# A helical minibinder against a DUF2846 domain protein

The starting design was a 70-residue minibinder that laid its third helix across the strands and loops of its target, a DUF2846 domain-containing protein from Pseudomonadota. Every structure and binding effect described here was computed rather than measured.

Target sequence: MKNVITIIATSMLCSCGFMTPAKQYPGDSLGADDIAVIQSFVGTPFADDYHATIIGYTKIEPNGSGERKEFGLPGFTDYPSEIHVLPGEYEIQVYCFKGFSSHRPKKTLTLQAGQTYLLKCDVRNDQAFIGVNSQPK

Starting binder sequence: SRRRMIRIMRRLRRVLRREFRRRVFGEEDEEEDEDEDDPEYRAILAFVAGLSVDEIEAGIHFLNVWLKQQ

Structure prediction before any mutation:
């Protein structure tokens, strides 16, 4: 009981500070040639396309361990549609939604500096896949 | 009409958010300023009552997209 009340109160006190900056790496901002950009596709309402937002990722380190970063609280915050990361291997989770349907597919990608990766939801037979399209900065 | 549709969708989103808070966080929904006898409101309540938590969440995000483009 007290732990739940404390969590709720703490969240309320910090709610105005819950912003998802594009920059997901420490230190000074780097130039486009030194980072990877991940974007997600947001379609028009009532189109057949599912909308995609980035809900989290895990950076995969050479030792195989990485902490998961999750964005926002379900149903309360908008997930980011663009983040900037250092080059490397990532398992990325996307929230695919359309009307009252949703999916949370994951995909592992090796991201290169100077590249922009557009993630799009591809839903077939009630299964969701992450399509990836990459382009230079 | 478009104005009526926007009003309905905002009302639906408000009900979806209230129900999500109730099911997921155990919050009480005591400060709703709605006419309990309004047929449109009652239809929205009945519809939302039949949704799963996942469907409610999807609907909130979908309506956020739709309403931003109006």
């Amino acid at each position: 009981m007290k732990n739940v009340i404390t969590i709720i109160a703490t969240s309320m006190l910090c709610s105005c500070g819950f912003m998802t900056p594009a920059k997901q790496y420490p230190g000074d901002s780097l130039g486009a040639d030194d980072i990877a950009v991940i974007q997600s596709f947001v379609g028009t309402p009532f189109a057949d396309d599912y909308h995609a937002t980035i809900i989290g990722y895990t950076k995969i380190e050479p030792n195989g361990s990485g902490e998961r970063k999750e964005f926002g609280l379900p149903g309360f915050t908008d997930y980011p549609s663009e983040i900037h990361v250092l080059p490397g291997e990532y398992e990325i989770q996307v929230y695919c939604f359309k009307g009252f349907s949703s999916h949370r597919p994951k995909k592992t990608l090796t991201l290169q500096a100077g590249q922009t990766y557009l993630l799009k939801c591809d839903v077939r037979n009630d299964q969701a896949f992450i399509g990836v399209n990459s382009q230079p900065k | 009409s478009r104005r009526r549709m926007i009003r309905i969708m905002r009302r639906l989103r408000r009900v979806l958010r209230r129900e999500f808070r109730r099911r997921v966080f155990g919050e009480e929904d005591e400060e709703e300023d709605e006419d309990e006898d309004d047929p449109e409101y009652r239809a929205i309540l009945a519809f939302v009552a039949g949704l799963s938590v996942d469907e409610i969440e999807a609907g909130i995000h979908f309506l956020n997209v739709w309403l931003k483009q109006q």

Binder helix 3 ran from Glu57, beside target Arg104, over target Tyr95 and Phe97, to Trp66 and Gln69 at target Pro45. Helix 1 met the target's Pro74–Phe76 loop, while binder Leu16, Phe47 and Leu51 gathered around target Phe100. Each mutant was made from the current lead, initially this design, and compared with it.

## Around target Phe100 and Arg104

For binding to the target, E55L with E57L, both in helix 3, was predicted to be very harmful. No reliable pose emerged. Binder Glu55 had only grazed target Phe100, but Glu57 had touched Pro74 and Tyr95, hydrogen-bonded to Tyr79 and formed a salt bridge with Arg104. Leucine can make neither polar bond, so position 57 was the likelier cause.

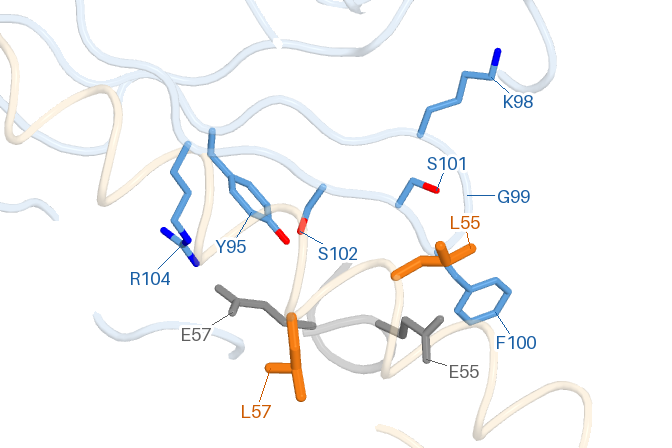
E55L and E57L overlaid on the earlier pose near target Tyr95, Phe100 and Arg104, with old side chains gray, new ones orange and target residues blue. Here and below, any dashes link polar atoms that lie close in one sampled model; the discussion ignores those that don't recur across predictions.

Introducing L51I was expected to leave binding intact. Both side chains at this binder loop position rested against target Phe100, which apparently accepted either aliphatic shape. The lead kept leucine.

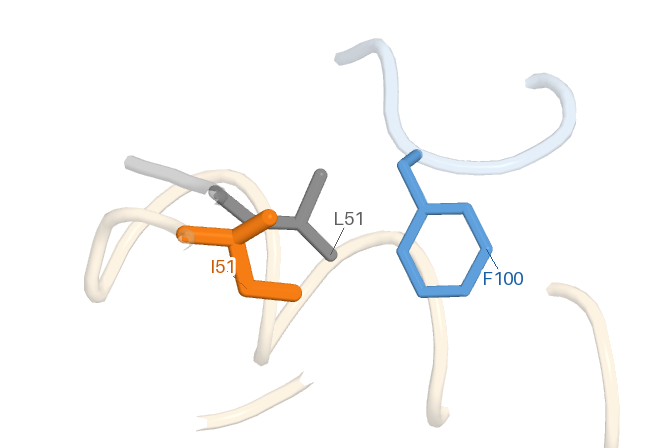
L51I beside target Phe100.

The next change was F25L with G59I, and the modelled hold on the target was far looser. The mutant could not be placed with confidence. Binder Phe25, in helix 1, had lain against target Phe76, while Gly59, in helix 3, had made a backbone-to-backbone hydrogen bond with target Gly99. So close an approach probably left little room for isoleucine, although the lost ring may also have mattered.

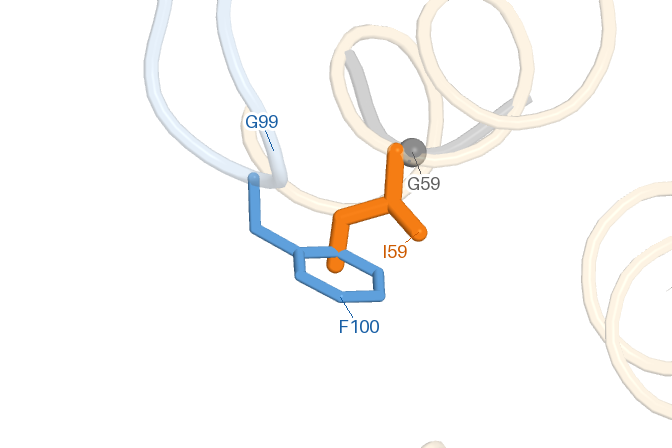
G59I overlaid on the earlier pose, with target Gly99 and Phe100.

## Along the third helix

Put simply, R21Y with F62Q was predicted to make the binder stick just as before. In helix 1, tyrosine preserved arginine's contact with target Phe76. Binder Phe62 had touched target His51, Lys98 and Gly99; glutamine instead met Phe46, Phe97 and Gly99, hydrogen-bonding to His51 and the Gly99 backbone. These bonds may have offset the missing ring. Neither substitution was kept.

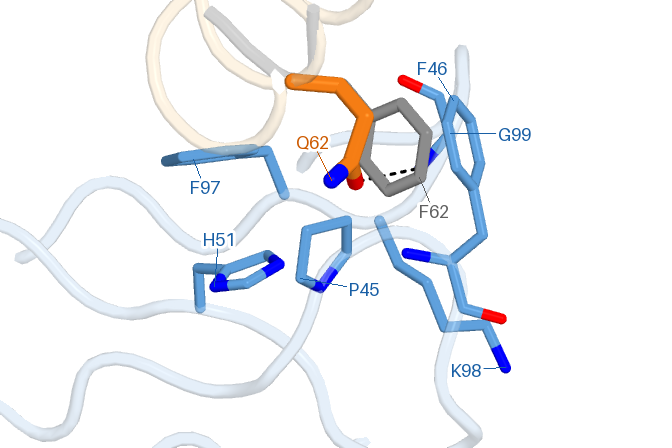
F62Q among target Phe46, His51, Phe97 and Gly99.

A58Q with H61V was computed to be highly detrimental. No dependable complex was obtained. Binder Ala58 had nestled against target Phe100 and Ser101, its backbone hydrogen-bonded to Tyr95, and His61 had lain on Tyr79, Tyr95 and Phe97. Glutamine plausibly crowded a space suited to a methyl group, though valine's share was unresolved.

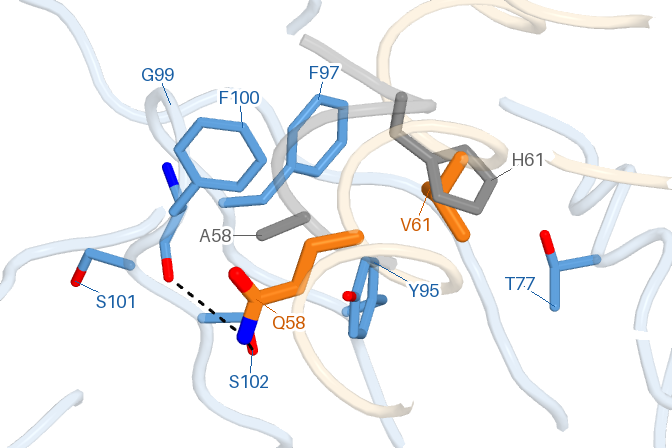
A58Q and H61V near target Tyr95, Phe97, Phe100 and Ser101.

Introducing E57D with H61L was expected to lower binding. Leucine retained histidine's aromatic neighbours. Aspartate kept the salt bridge to target Arg104, but exchanged the Tyr79 hydrogen bond for bonds to Tyr95 and the Gly75 backbone, and binder Ala58 lost touch with target Ser101. The shorter acid may have shifted the helix, suggesting that reach mattered as well as charge.

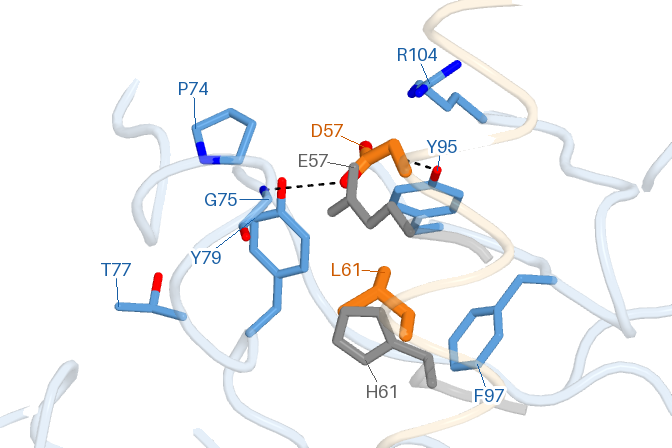
E57D and H61L with target Gly75, Tyr79, Tyr95, Phe97 and Arg104.

With L12A and E57R, the predicted hold was much looser. The pose became uncertain. Binder Leu12, in helix 1, had scarcely reached target Phe100, whereas replacing Glu57 put a positive charge where an acid had paired with target Arg104. Repulsion was a reasonable explanation, though trimming Leu12 could also have weakened the binder's core.

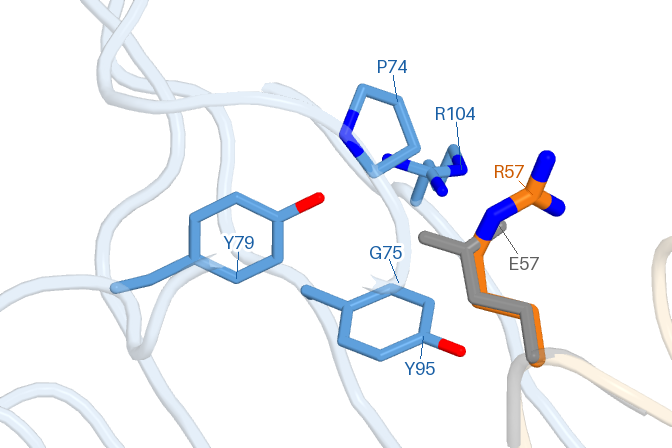
E57R overlaid on the earlier pose, with target Tyr79, Tyr95 and Arg104.

## The Phe76 loop and neighbouring Asp78

F25Y with L63A made the binder stick more tightly in the prediction. Tyrosine kept phenylalanine's contact with target Phe76, added Leu73 and hydrogen-bonded to the Pro74 backbone, although binder Phe62 lost target His51. Position 63, in helix 3, had no persistent target contact before or after. The new hydroxyl thus offered the readiest explanation, without being tested alone. This mutant became the current lead.

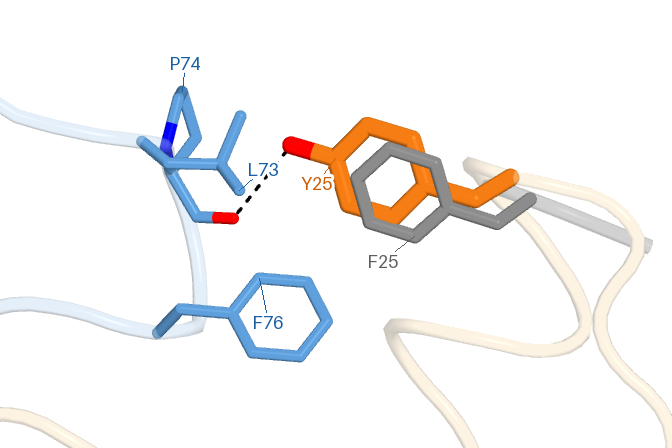
F25Y with target Leu73, Pro74 and Phe76.

For predicted binding, D54E with N64G, both in helix 3, was inconsequential. Either acid at position 54 only brushed target Tyr95 and Ser102. Glycine gave up Asn64's contact and hydrogen bond with target Asp78, which therefore seemed dispensable. The lead was unchanged.

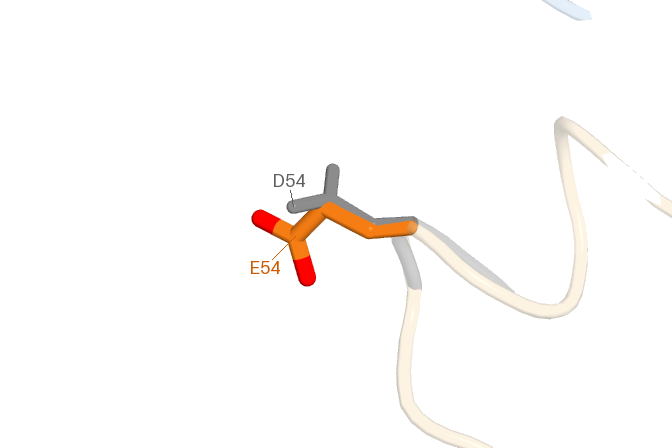
D54E, with no target residue near enough to be drawn.

Introducing E27I was expected to raise binding. Glutamate in this binder loop had hardly met target Phe76, but isoleucine settled against it, a hydrocarbon being a natural partner for the ring. Binder Arg21 also gained a hydrogen bond to the target's Gly75 backbone, and Tyr25 gained contact with target Pro74. The substitution joined the lead.

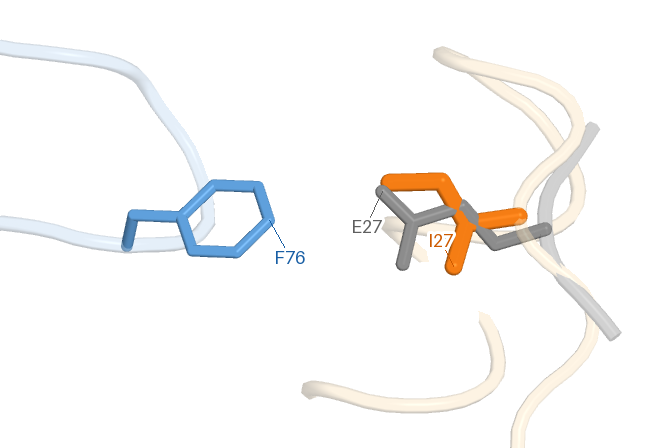
E27I beside target Phe76.

The change K68Y left the computed hold neither tighter nor looser. Lysine, late in helix 3, had formed a salt bridge with target Asp78, while tyrosine found no lasting partner. The bridge apparently contributed little, as is common near solvent. Lysine was retained.

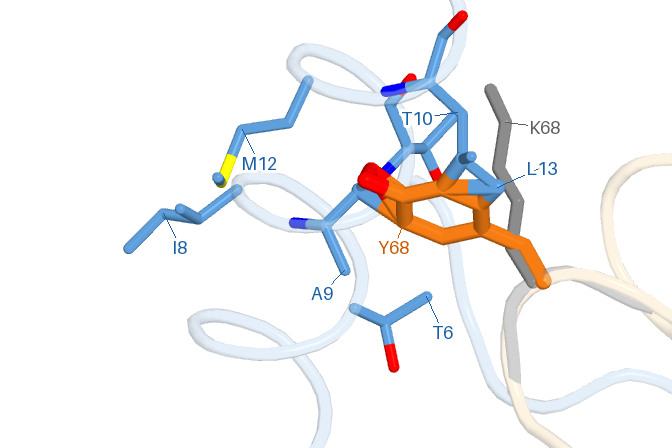
K68Y, with the old binder overlaid on the new pose, and target Thr6, Ile8, Met12 and Leu13.

## The surface from Pro45 to Phe100

With H61N, the binder was predicted to stick about as well as before. Asparagine lost histidine's contact with target Tyr79 but still met Tyr95 and Phe97. A ring thus seemed unnecessary here, which cast more suspicion on the substitutions at 57 and 58 that had accompanied H61L and H61V. The lead kept histidine.

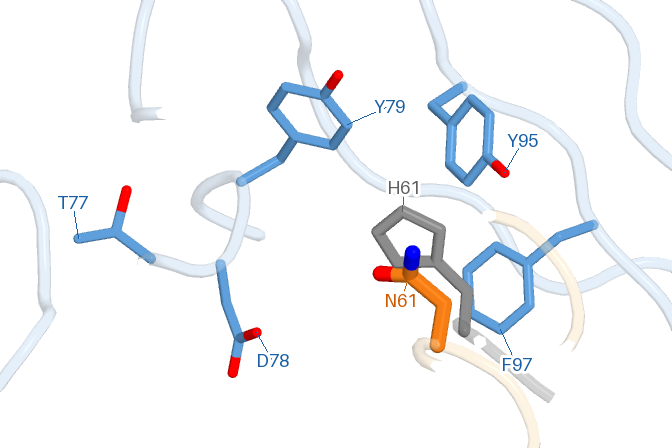
H61N with target Tyr79, Tyr95 and Phe97.

For modelled binding, F62W with W66Y was beneficial. In the current lead, Phe62 had touched target Pro45, Lys98 and Gly99. Tryptophan spread across Phe46, Phe97, Gly99 and Phe100 and hydrogen-bonded to the Pro45 backbone. Tyr66 preserved Trp66's contacts with target Pro45 and Phe46, and binder Val65 gained target His51. The indole, combining a broad face with a hydrogen-bond donor, probably suited this aromatic hollow, though the smaller residue at 66 may have helped. Both substitutions were carried forward.

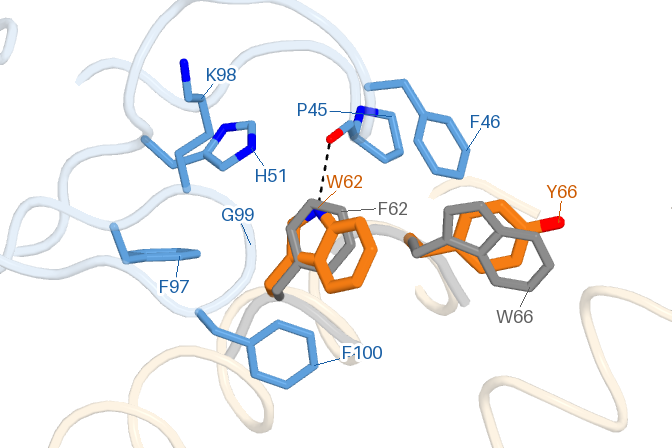
F62W and W66Y with target Pro45, Phe46, Phe97, Gly99 and Phe100.

Introducing I27F with A58L was expected to lower binding sharply. Phenylalanine still touched target Phe76. Leucine met Phe97 and Phe100 but lacked alanine's Ser101 contact and backbone bond to Tyr95. Helix 1 also rearranged: binder Leu16 left target Phe100 and Tyr25 left Pro74, while Arg13 and Arg17 formed salt bridges with target Asp78. Bulk at position 58 may have levered the binder out of place.

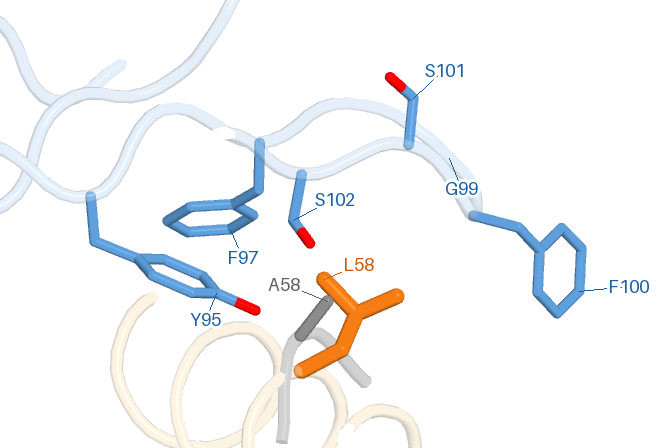
A58L among target Tyr95, Phe97, Phe100 and Ser101.

The change R21T with A58I gave a far looser predicted hold. No trustworthy pose was found. Binder Arg21 had touched target Phe76 and bonded to the Gly75 backbone, probably beyond threonine's reach. Isoleucine enlarged position 58, as glutamine and leucine had, again suggesting crowding against the target around Tyr95 and Ser101.

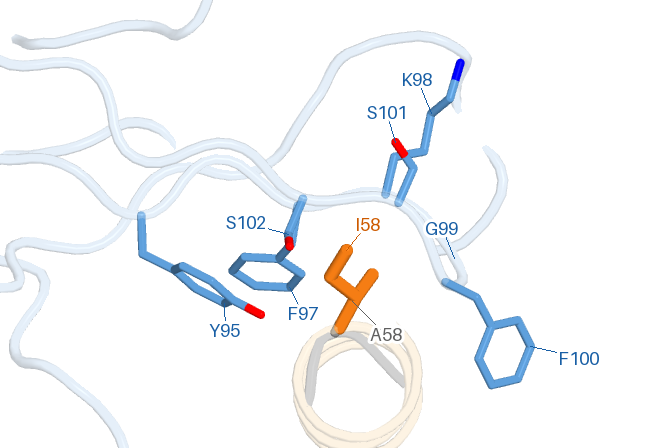
A58I overlaid on the earlier pose, with target Tyr95, Phe100 and Ser101.

F47L with G59I made the binder stick much less tightly in the model. In helix 2, leucine lost Phe47's contact with target Phe100. Isoleucine pressed on Phe100, where glycine had by now only skimmed it and Gly99. Binder Leu16, Ala58 and Trp62 lost target Phe100, Ser101 and Gly99 respectively, and new contacts from Arg17, Arg21 and Glu55 did not compensate. As with the earlier G59I, the added side chain may have wedged the surfaces apart.

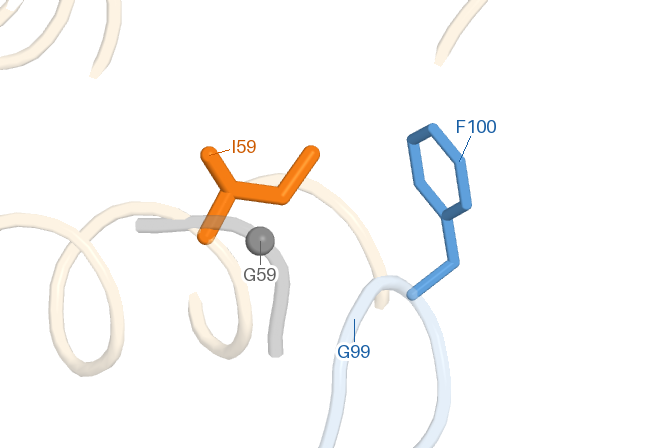
G59I beside target Gly99 and Phe100.

## The assembled interface

The best design carried F25Y, E27I, F62W, L63A and W66Y. It was predicted to bind far better than the starting design, through a confidently modelled interface.

Final binder sequence: SRRRMIRIMRRLRRVLRREFRRRVYGIEDEEEDEDEDDPEYRAILAFVAGLSVDEIEAGIHWANVYLKQQ

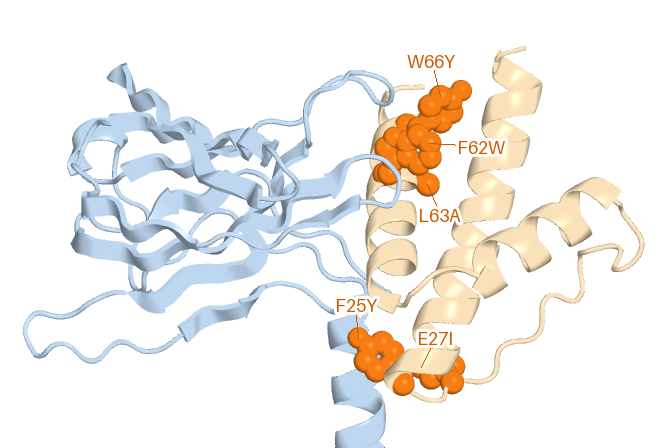
The final complex, with the target pale blue, the binder pale orange and side chains that differ from the start as orange spheres.

The predictions favored a helix seated close to the target's strands, with small residues at binder positions 58 and 59 and glutamate at 57 reaching target Tyr79 and Arg104. Mutants that enlarged Ala58 or Gly59, or replaced Glu57, all fared worse, although each carried a second substitution.

Around that centre, the predictions favored covering the target's exposed rings and bonding to its loop backbones: binder Tyr25 and Ile27 at target Phe76, Trp62 with Tyr66 near target Pro45 and Phe46, and a retained hydrophobic cluster of Leu16, Phe47 and Leu51 around target Phe100. Binder positions 51, 54, 61, 64 and 68 appeared more tolerant. The changes to avoid were added bulk at 58 or 59 and a shorter, neutral or positive side chain at 57.